# Nanobody contacts with Arp2/3 complex subunit 3

An aspartate near the N terminus stands out at this site, its acidic side chain met by a lysine and a tyrosine of the starting nanobody. It belongs to the target, actin-related protein 2/3 complex subunit 3 from leotiomyceta. Every structure and binding outcome here comes from computational prediction, and none has been measured.

Target sequence: MPAYHSVFLDEPNQQLIGNFALLPLRTRTRGPAQQLPALAGVTELDIEPSNESYDPLDEILSLFRANTFFRNFEIKGPADRVLIYGILYVSEALSKIKPGMSKRDAEKSVMNSALDTNFAIPGDAGFPLNQMFEPPRDRNEAEVLRQYIMQMRQELAVRLLNRVYGDASGQPSKWWLSFQKRKFMGKAL

Starting nanobody (VHH, 126 residues): AVQLQASGGGFVQPGGSLRLSCAASGFTVYYSIMGWFRQAPGKEREFVSAIARRSDKTYYADSVKGRFTISRDNSKNTVYLQMNSLRAEDTATYYCARVIAFGSDLDSLIELVDVWGQGTQVTVSS

Predicted starting complex, target first:
Amino acid sequence: MPAYHSVFLDEPNQQLIGNFALLPLRTRTRGPAQQLPALAGVTELDIEPSNESYDPLDEILSLFRANTFFRNFEIKGPADRVLIYGILYVSEALSKIKPGMSKRDAEKSVMNSALDTNFAIPGDAGFPLNQMFEPPRDRNEAEVLRQYIMQMRQELAVRLLNRVYGDASGQPSKWWLSFQKRKFMGKAL
Amino acid sequence: AVQLQASGGGFVQPGGSLRLSCAASGFTVYYSIMGWFRQAPGKEREFVSAIARRSDKTYYADSVKGRFTISRDNSKNTVYLQMNSLRAEDTATYYCARVIAFGSDLDSLIELVDVWGQGTQVTVSS
Repeated sequence: MPAYHSVFLDEPNQQLIGNFALLPLRTRTRGPAQQLPALAGVTELDIEPSNESYDPLDEILSLFRANTFFRNFEIKGPADRVLIYGILYVSEALSKIKPGMSKRDAEKSVMNSALDTNFAIPGDAGFPLNQMFEPPRDRNEAEVLRQYIMQMRQELAVRLLNRVYGDASGQPSKWWLSFQKRKFMGKAL
Repeated sequence: AVQLQASGGGFVQPGGSLRLSCAASGFTVYYSIMGWFRQAPGKEREFVSAIARRSDKTYYADSVKGRFTISRDNSKNTVYLQMNSLRAEDTATYYCARVIAFGSDLDSLIELVDVWGQGTQVTVSS
């Protein structure tokens, strides 16, 4: 089975901090990400890679849906590092949702964690993949990277909840919860 | 509905040229990885060329590098394959496709196609 690489791998003019790409995001969360247009005529759950506002967070979540990322993953560029981080974060967020948990309780738990500013970035002692990620060069870059990752975490949390609770049952999707037992690359954030 | 309409195939002598067209509807080619693939009788479908989303970056199978050029016209939502210096081994049905991501190598892109066009026949013979 071939390795998966981000559709954004060859995007021109990528902003980098270390070897992490600050790819544009479709988000209302304030931060350094270049903003993509809001969706029109398509729902977030139906967005496809050909949409102008398809972003790396949509891509991260699609990899869980397709169950394609758990084997031989390799990095060809900075956009793949965004995928790796996002996959690890989605796994962390899923760990906060228990079988039978109401949407309201899950939102509280997941969003409380997403809003917590106490997380590791590349270069921090607690970051699980420092061997694959270069640290920011200075404090200014570290602050910008932290703010970009905050945008990612908050937006992924919202989008994940919409997918986990995507039907009218009020119950979390068994498909999504099945990923709680797996560790991507043997790591956790 | 998402559709791809390939056209421009035909009969051509060795050393000749053809240009294939792939008109897309239901999505914007500029925001997609677009590719050309081909299938000769009795063989598996194989990668020919791709163009990356939002950029000028292009990719070619070794067998066509230097002879084929992929391009797109965003105003017409169309992808092209200019085929020069054609050889008998280029005889195949050519398919345009939308690709959802990159793989570890170009030969694996076929596993990442989510939309196929109907194909157009190219025959190279004397």

Numbering is sequential along each chain and follows no antibody scheme. The aspartate is target D10, and the binder's CDR2 pairs with it and with neighbouring E11. CDR1 lies against target V7, S50 and E52. CDR3 follows the target's N terminus from P2 to H5 and also reaches E48, P49 and K76.

Each candidate carries one or more binder substitutions. It is made from, and compared with, the incumbent, meaning the best design so far.

## CDR1 and the charged side chains

The first candidate is S32→T, at a CDR1 serine that only grazes target S50. Modeling suggests that the binder retains about the same affinity. The threonine rests against target S50, and binder F102 settles against target H5. An extra methyl group seems to fit without bringing a clear benefit, so the starting design remains the incumbent.

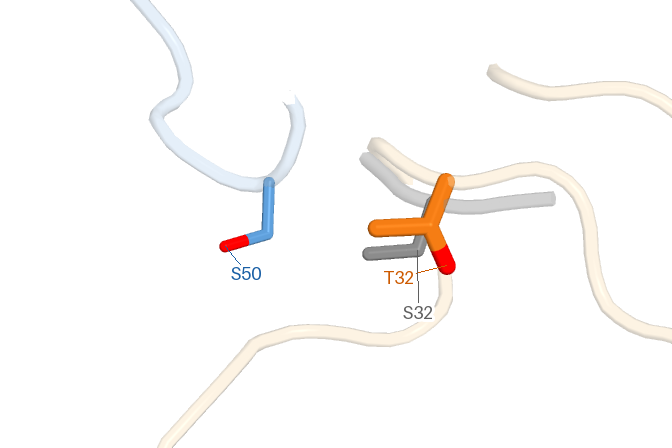
S32→T beside target S50, with the old side chain in gray, the new one in orange and the target in blue. Only one of the repeated predictions is pictured each time, with dashes for its possible hydrogen bonds; the text counts only contacts that most of the models share.

E111→Y replaces a CDR3 glutamate that lies against target P2. Against the incumbent, it is predicted to leave the nanobody a poorer binder. The tyrosine cannot be placed reliably. Aromatic rings often stack well on proline, but nothing shows that happening here, and the cause of the loss is unclear. E111 stays.

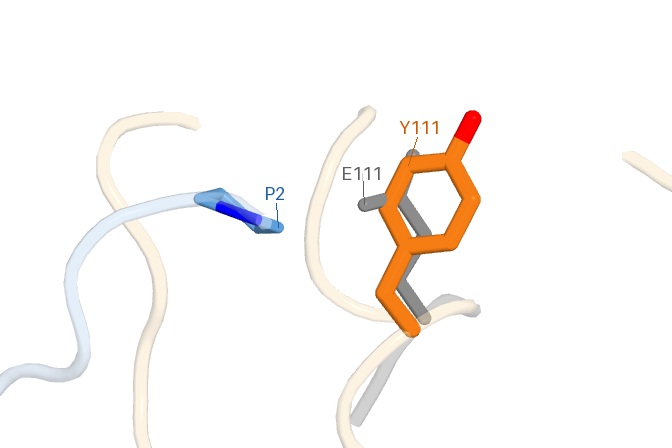
E111→Y next to target P2.

R54→K/R98→N changes two arginines. In CDR2, R54 forms a salt bridge with target E11, while in CDR3, R98 pairs with target E48 and hydrogen-bonds to S50. Following these substitutions, the target is expected to be bound less well than by the incumbent. Neither new side chain has a dependable position. Lysine keeps the positive charge and asparagine does not, which casts suspicion on position 98, but this candidate cannot separate the two. Both arginines are kept.

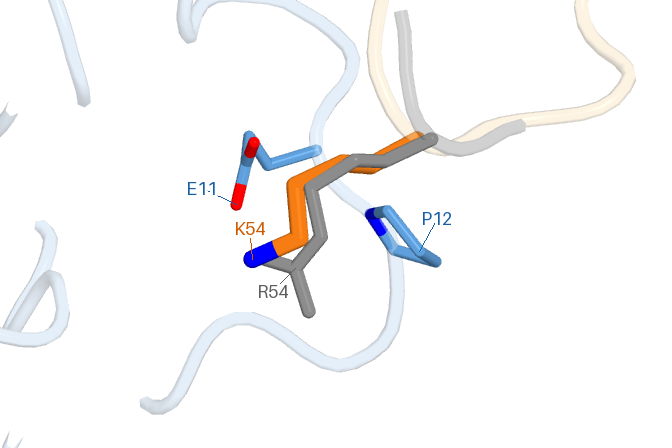
R54→K with target E11 and P12.

R98→S alters only the CDR3 arginine, the partner of target E48 and S50. Relative to the incumbent, it makes the modelled interaction weaker. The geometry is uncertain, but serine, like asparagine, is short and neutral. Both results fit the idea that target E48 is best met by a long, positively charged side chain, and R98 remains.

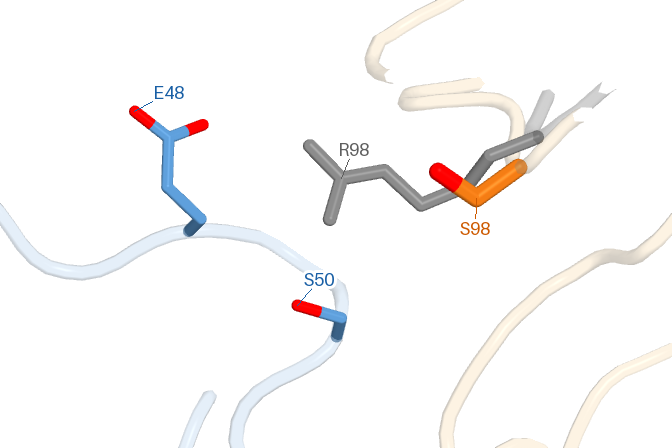
R98→S with target E48 and S50.

S32→N puts an amide in place of the serine that skims target S50. This substitution is expected to weaken the complex greatly, and it is dropped. No trustworthy arrangement emerges to explain why. Since threonine is tolerated, one possibility is that asparagine reaches too far for the available space or leaves its polar groups unpaired.

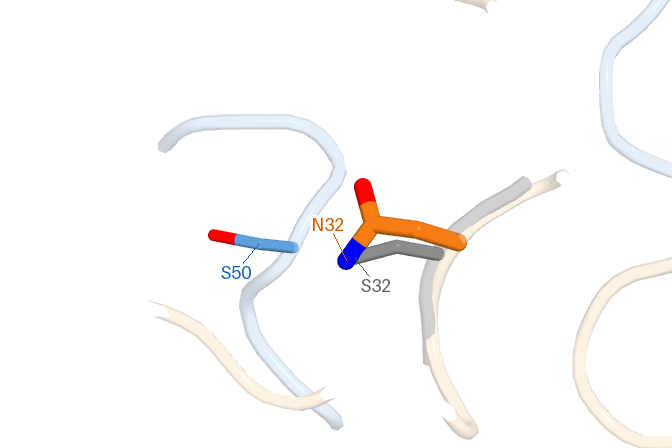
S32→N beside target S50.

F27→Y adds a hydroxyl to the CDR1 ring that leans on target S50. Modeling suggests that affinity stays about where it was. The tyrosine leans on the same target serine and makes no new hydrogen bond across the interface, so the hydroxyl probably has little to do. The incumbent keeps F27.

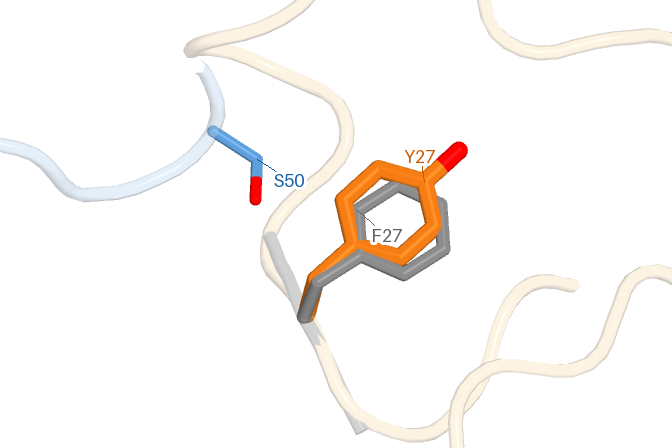
F27→Y beside target S50.

## CDR3 along the target's N terminus

S104→M lengthens a CDR3 residue whose backbone hydrogen-bonds to target K76 and to the backbone of target A3. Against the incumbent, the result is predicted to be a poorer binder, so S104 stays. The methionine's placement is unresolved. Backbone bonds do not require a particular side chain, but they do require a close approach, which added bulk may hinder.

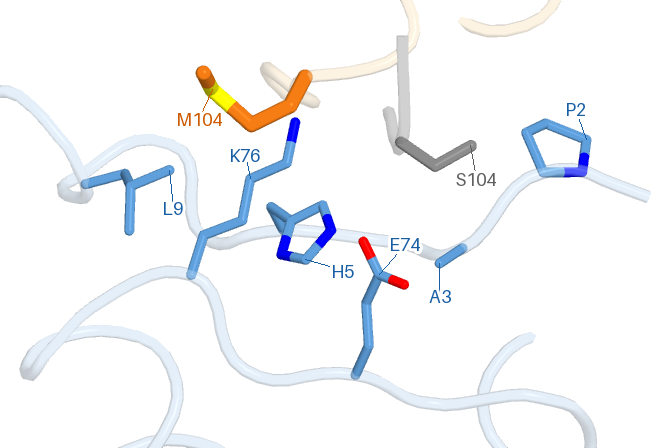
S104→M laid onto the earlier design's pose, with target P2, A3, H5, L9, E74 and K76.

I100→L/F102→Y makes two conservative changes in CDR3. I100 rests on target P49, and F102 shares a main-chain hydrogen bond with target H5. Following the pair, the target is predicted to be bound far better, and this candidate becomes the incumbent.

L100 still rests on target P49. Y102 keeps the main-chain bond, lies against target H5, V7 and L9, and hydrogen-bonds to D10. Binder Y59 also closes against target D10, while binder G103 loses its backbone bond to target K76. Plausibly the new hydroxyl anchors the ring over a small nonpolar patch, although this candidate alone cannot assign the gain to either substitution.

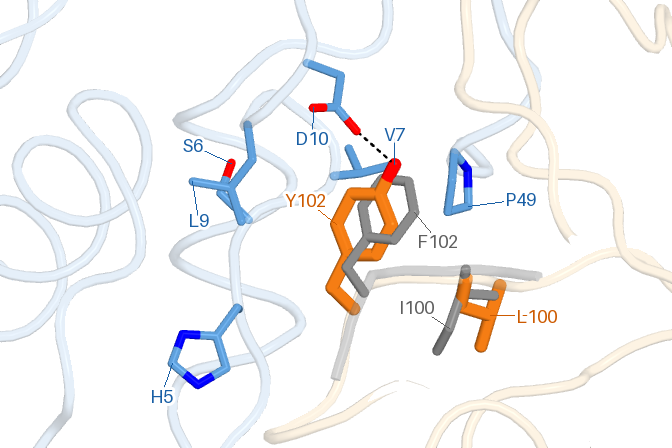
I100→L/F102→Y with target H5, S6, V7, L9, D10 and P49.

## CDR1 at target S50 to E52

S32→A removes the hydroxyl from the serine at the edge of target S50. Relative to the incumbent, it makes the computed interaction stronger, and A32 is carried forward. The alanine also scarcely reaches target S50, while binder R53 trades its contact with target F8 for a hydrogen bond to the backbone of target N51. Direct contact explains little here. With threonine neutral and asparagine strongly disfavored, a small nonpolar residue may simply let CDR1 settle best.

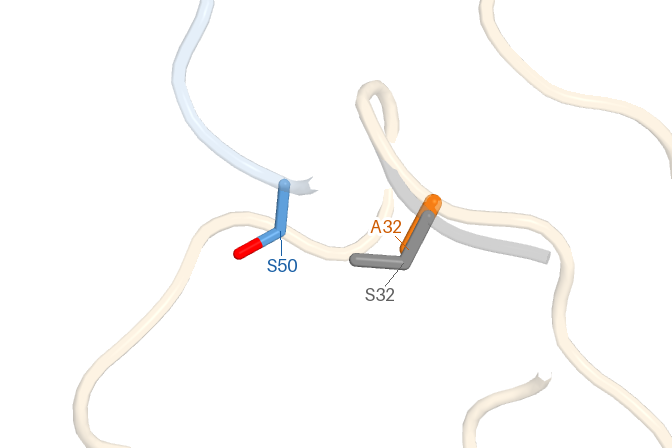
S32→A beside target S50.

Y31→F/L112→Y changes both CDR1 and CDR3. Y31 now covers target S50, N51 and E52 and hydrogen-bonds to E52, whereas L112 only brushes target Y4. Together the substitutions are expected to weaken the complex, and neither is kept.

F31 loses the hydrogen bond and the contact with target N51. Y112 meets target P2 and Y4 and bonds to the backbone of A3, and binder R53 returns to target F8. The cost could lie in the missing hydroxyl at 31 or the larger ring at 112. Either way, new contacts do not guarantee a better prediction.

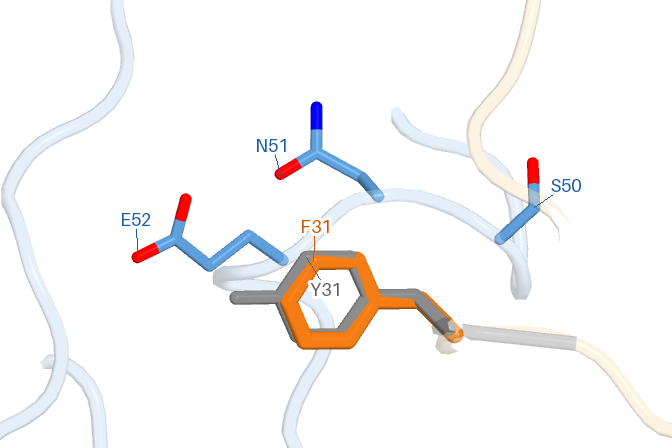
Y31→F with target S50, N51 and E52.

## CDR3 near target D10 and K76

Y102→F takes the hydroxyl off the ring that lies over target V7, L9 and D10 and hydrogen-bonds to D10. Modeling suggests that the binder loses a great deal of affinity, so Y102 stays.

Phenylalanine retains only the main-chain bond to target H5. Elsewhere, binder S55 gains contact with target D10, including a bond to its backbone, and binder Y31 loses its bond to target E52. Because L100 is still present, this candidate isolates the tyrosine's contribution. It supports the inference that the hydroxyl holds the ring against the target.

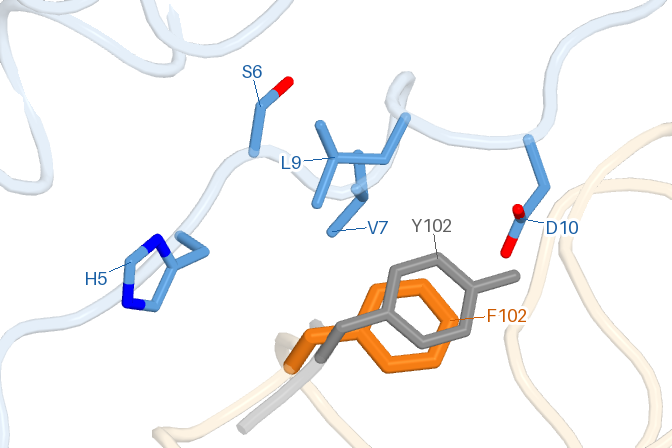
Y102→F with target H5, S6, V7, L9 and D10.

Y102→Q exchanges the same ring, with its hold on target V7, L9 and D10, for a flexible amide. Against the incumbent, it is predicted to give a far poorer binder and is set aside. Glutamine keeps the hydrogen bonds to target H5 and D10 and touches H5, S6 and L9, but misses V7. Binder S55 again bonds to the target D10 backbone, and binder Y31 again loses its bond to target E52. Reaching D10 is apparently not enough without a broad, rigid ring.

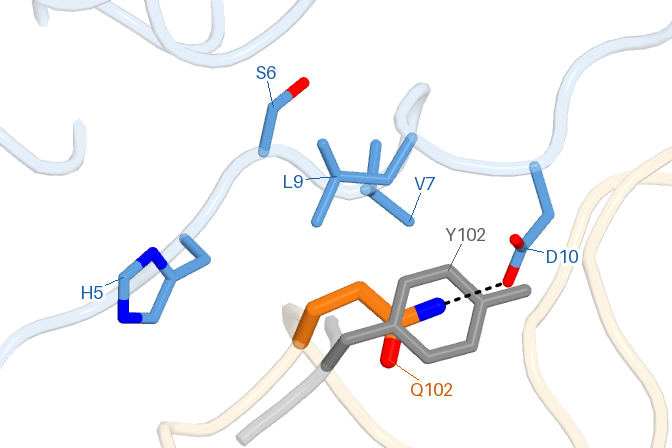
Y102→Q with target H5, S6, V7, L9 and D10.

Y102→T/E111→D shortens both the residue that reaches target D10 and the one beside target P2. Following these substitutions, the target is expected to be bound far less well, and the incumbent stands. Neither new residue can be located with confidence. Threonine lacks the ring and the reach of tyrosine, which could account for the loss, but the share due to D111 is unknown.

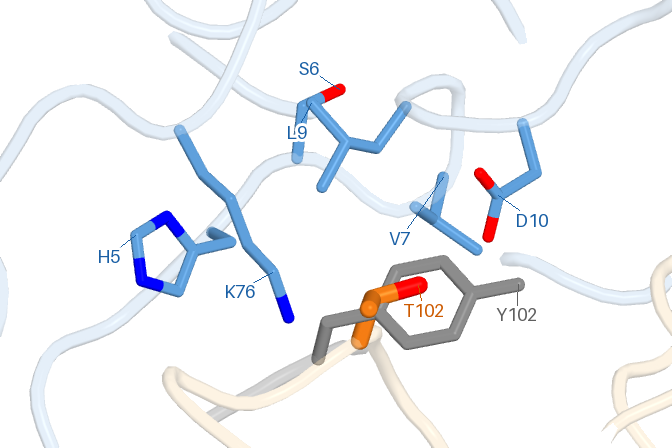
Y102→T with target H5, S6, V7, L9, D10 and K76.

S104→R introduces a long, positive side chain where the binder's backbone bonds to target K76. Relative to the incumbent, it makes the predicted interaction weaker. The backbone bond survives and binder S55 picks up contacts with target D10, so the contacts offer no clear cause. Repulsion from the target lysine is possible, but neutral methionine is also disfavored, making size the simpler guess. S104 is retained.

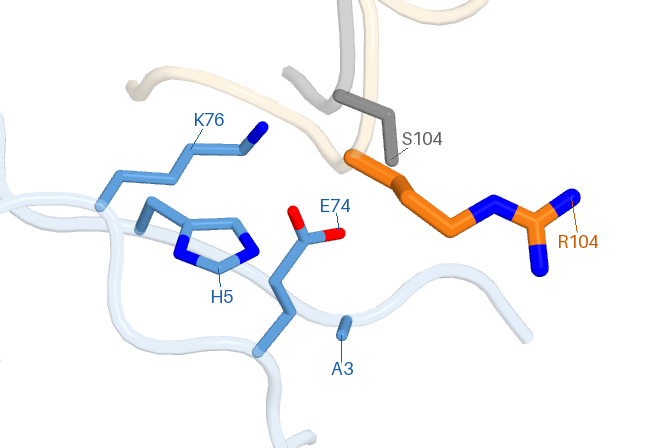
S104→R with target A3, H5, E74 and K76.

## The surfaces around target S50 and Y4

Y31→N replaces the CDR1 ring that spans target S50, N51 and E52 and bonds to E52. The substitution is expected to weaken the complex and is not adopted. Asparagine touches only target S50. In the binder's CDR2, R54 loses its salt bridge with target E11, R53 shifts from target N51 to F8, and S55 engages target D10. The smaller side chain probably covers too little of the target loop, with effects that may spread to CDR2.

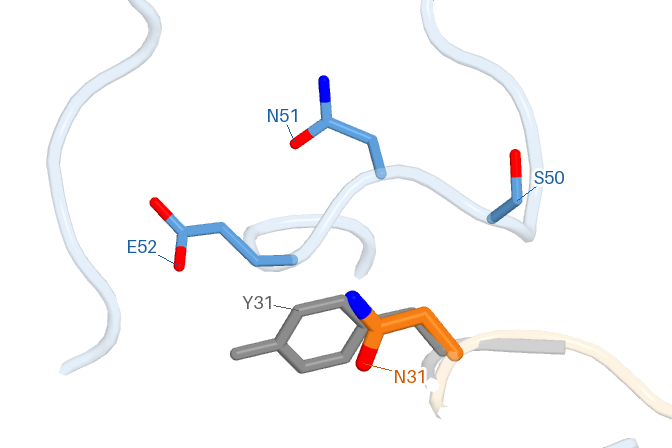
Y31→N with target S50, N51 and E52.

F27→D/Y31→T removes two CDR1 rings, the first lying on target S50 and the second across S50 to E52. Modeling suggests a large loss of affinity, and the incumbent is unchanged. D27 hydrogen-bonds to target S50, and T31 touches that serine and bonds to its backbone. Position 31 no longer reaches target N51 or E52, and binder R53 again moves from target N51 to F8. Polar groups must shed water to form such bonds, and the new negative charge may sit poorly near target E48. Neither substitution can be blamed alone.

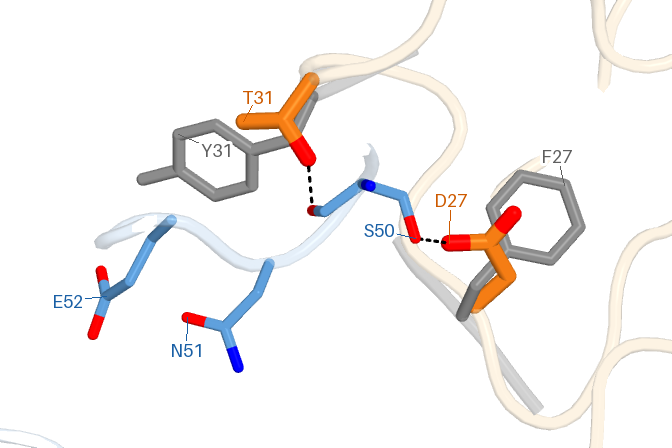
F27→D/Y31→T with target S50, N51 and E52.

A101→D places a carboxylate where a CDR3 methyl group rests against target Y4. Against the incumbent, it is predicted to leave a much poorer binder, so A101 stays. The resulting structure is too uncertain to read. A charge may be costly to bury against the target's ring, and the added size could disturb the adjacent main-chain bond between binder Y102 and target H5.

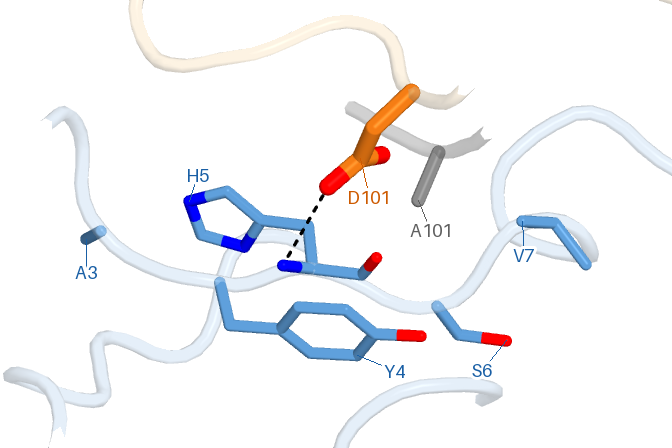
A101→D with target A3, Y4, H5, S6 and V7.

F27→L swaps the ring on target S50 for a smaller side chain that is still nonpolar. Following this substitution, the target is predicted to be bound better, and the candidate becomes the incumbent.

Leucine makes only glancing contact with target E48 and S50, but the backbone of binder T28 now hydrogen-bonds to S50. Binder R53 meets target F8, and binder Y102 meets target H5. Hydrogen bonds from binder Y31, R53 and R98 to target E52, N51 and S50, respectively, are lost. Leucine may let the CDR1 backbone approach more closely than either ring does, without the charge of aspartate, though such mixed changes leave the reason uncertain.

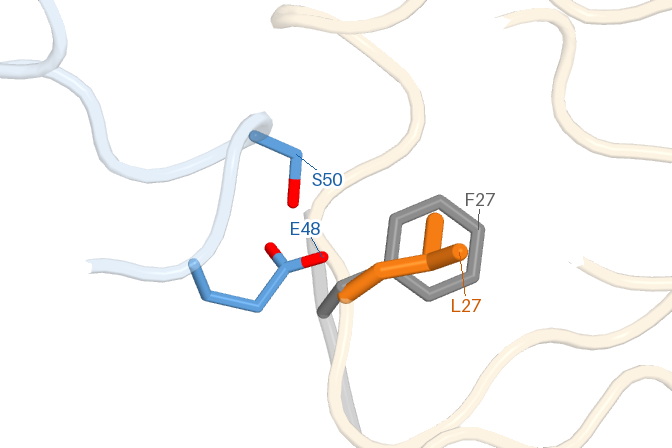
F27→L with target E48 and S50.

## The whole interface

The best design overall carries F27→L/S32→A/I100→L/F102→Y. It is predicted to bind far better than the starting nanobody, and its interface is modelled with confidence.

Final nanobody: AVQLQASGGGFVQPGGSLRLSCAASGLTVYYAIMGWFRQAPGKEREFVSAIARRSDKTYYADSVKGRFTISRDNSKNTVYLQMNSLRAEDTATYYCARVLAYGSDLDSLIELVDVWGQGTQVTVSS

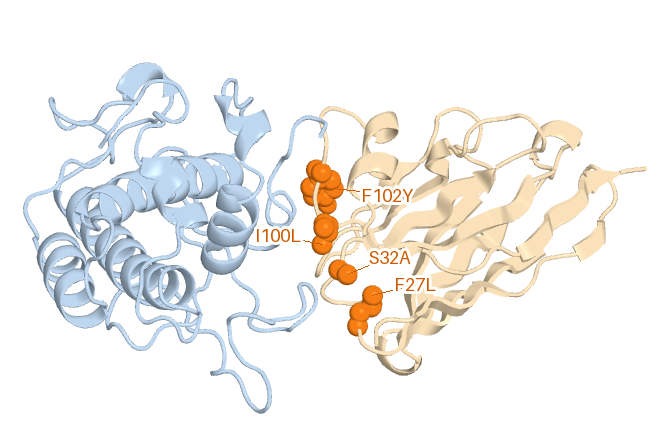
The final complex, with the target in pale blue, the binder in pale orange and the side chains that differ from the start as orange spheres.

The predictions most clearly favor tyrosine at binder position 102, where a ring covers target H5, V7 and L9 and a hydroxyl can reach D10. Neither the plain ring of phenylalanine nor the polar tip of glutamine replaces it. Nearby, they favor small residues, with alanine at 101 against target Y4 and serine at 104 beside target K76. Leucine at 100 covers target P49, although its advantage over isoleucine is untested, and glutamate is preferred to tyrosine at 111.

The favored design meets the target's acidic residues with positive charge. Binder R53 and R54 pair with target E11, binder K57 with target D10, and binder R98 with target E48, though only R98 is tested alone. In CDR1, the predictions favor tyrosine at 31 over target S50 and E52, alanine at 32 and leucine at 27, even though the last two hardly touch the target.

They argue against aspartate at binder position 101, long side chains at 104, asparagine at 31 or 32, a short neutral residue at 98, and trading the rings at 27 and 31 together for small polar groups.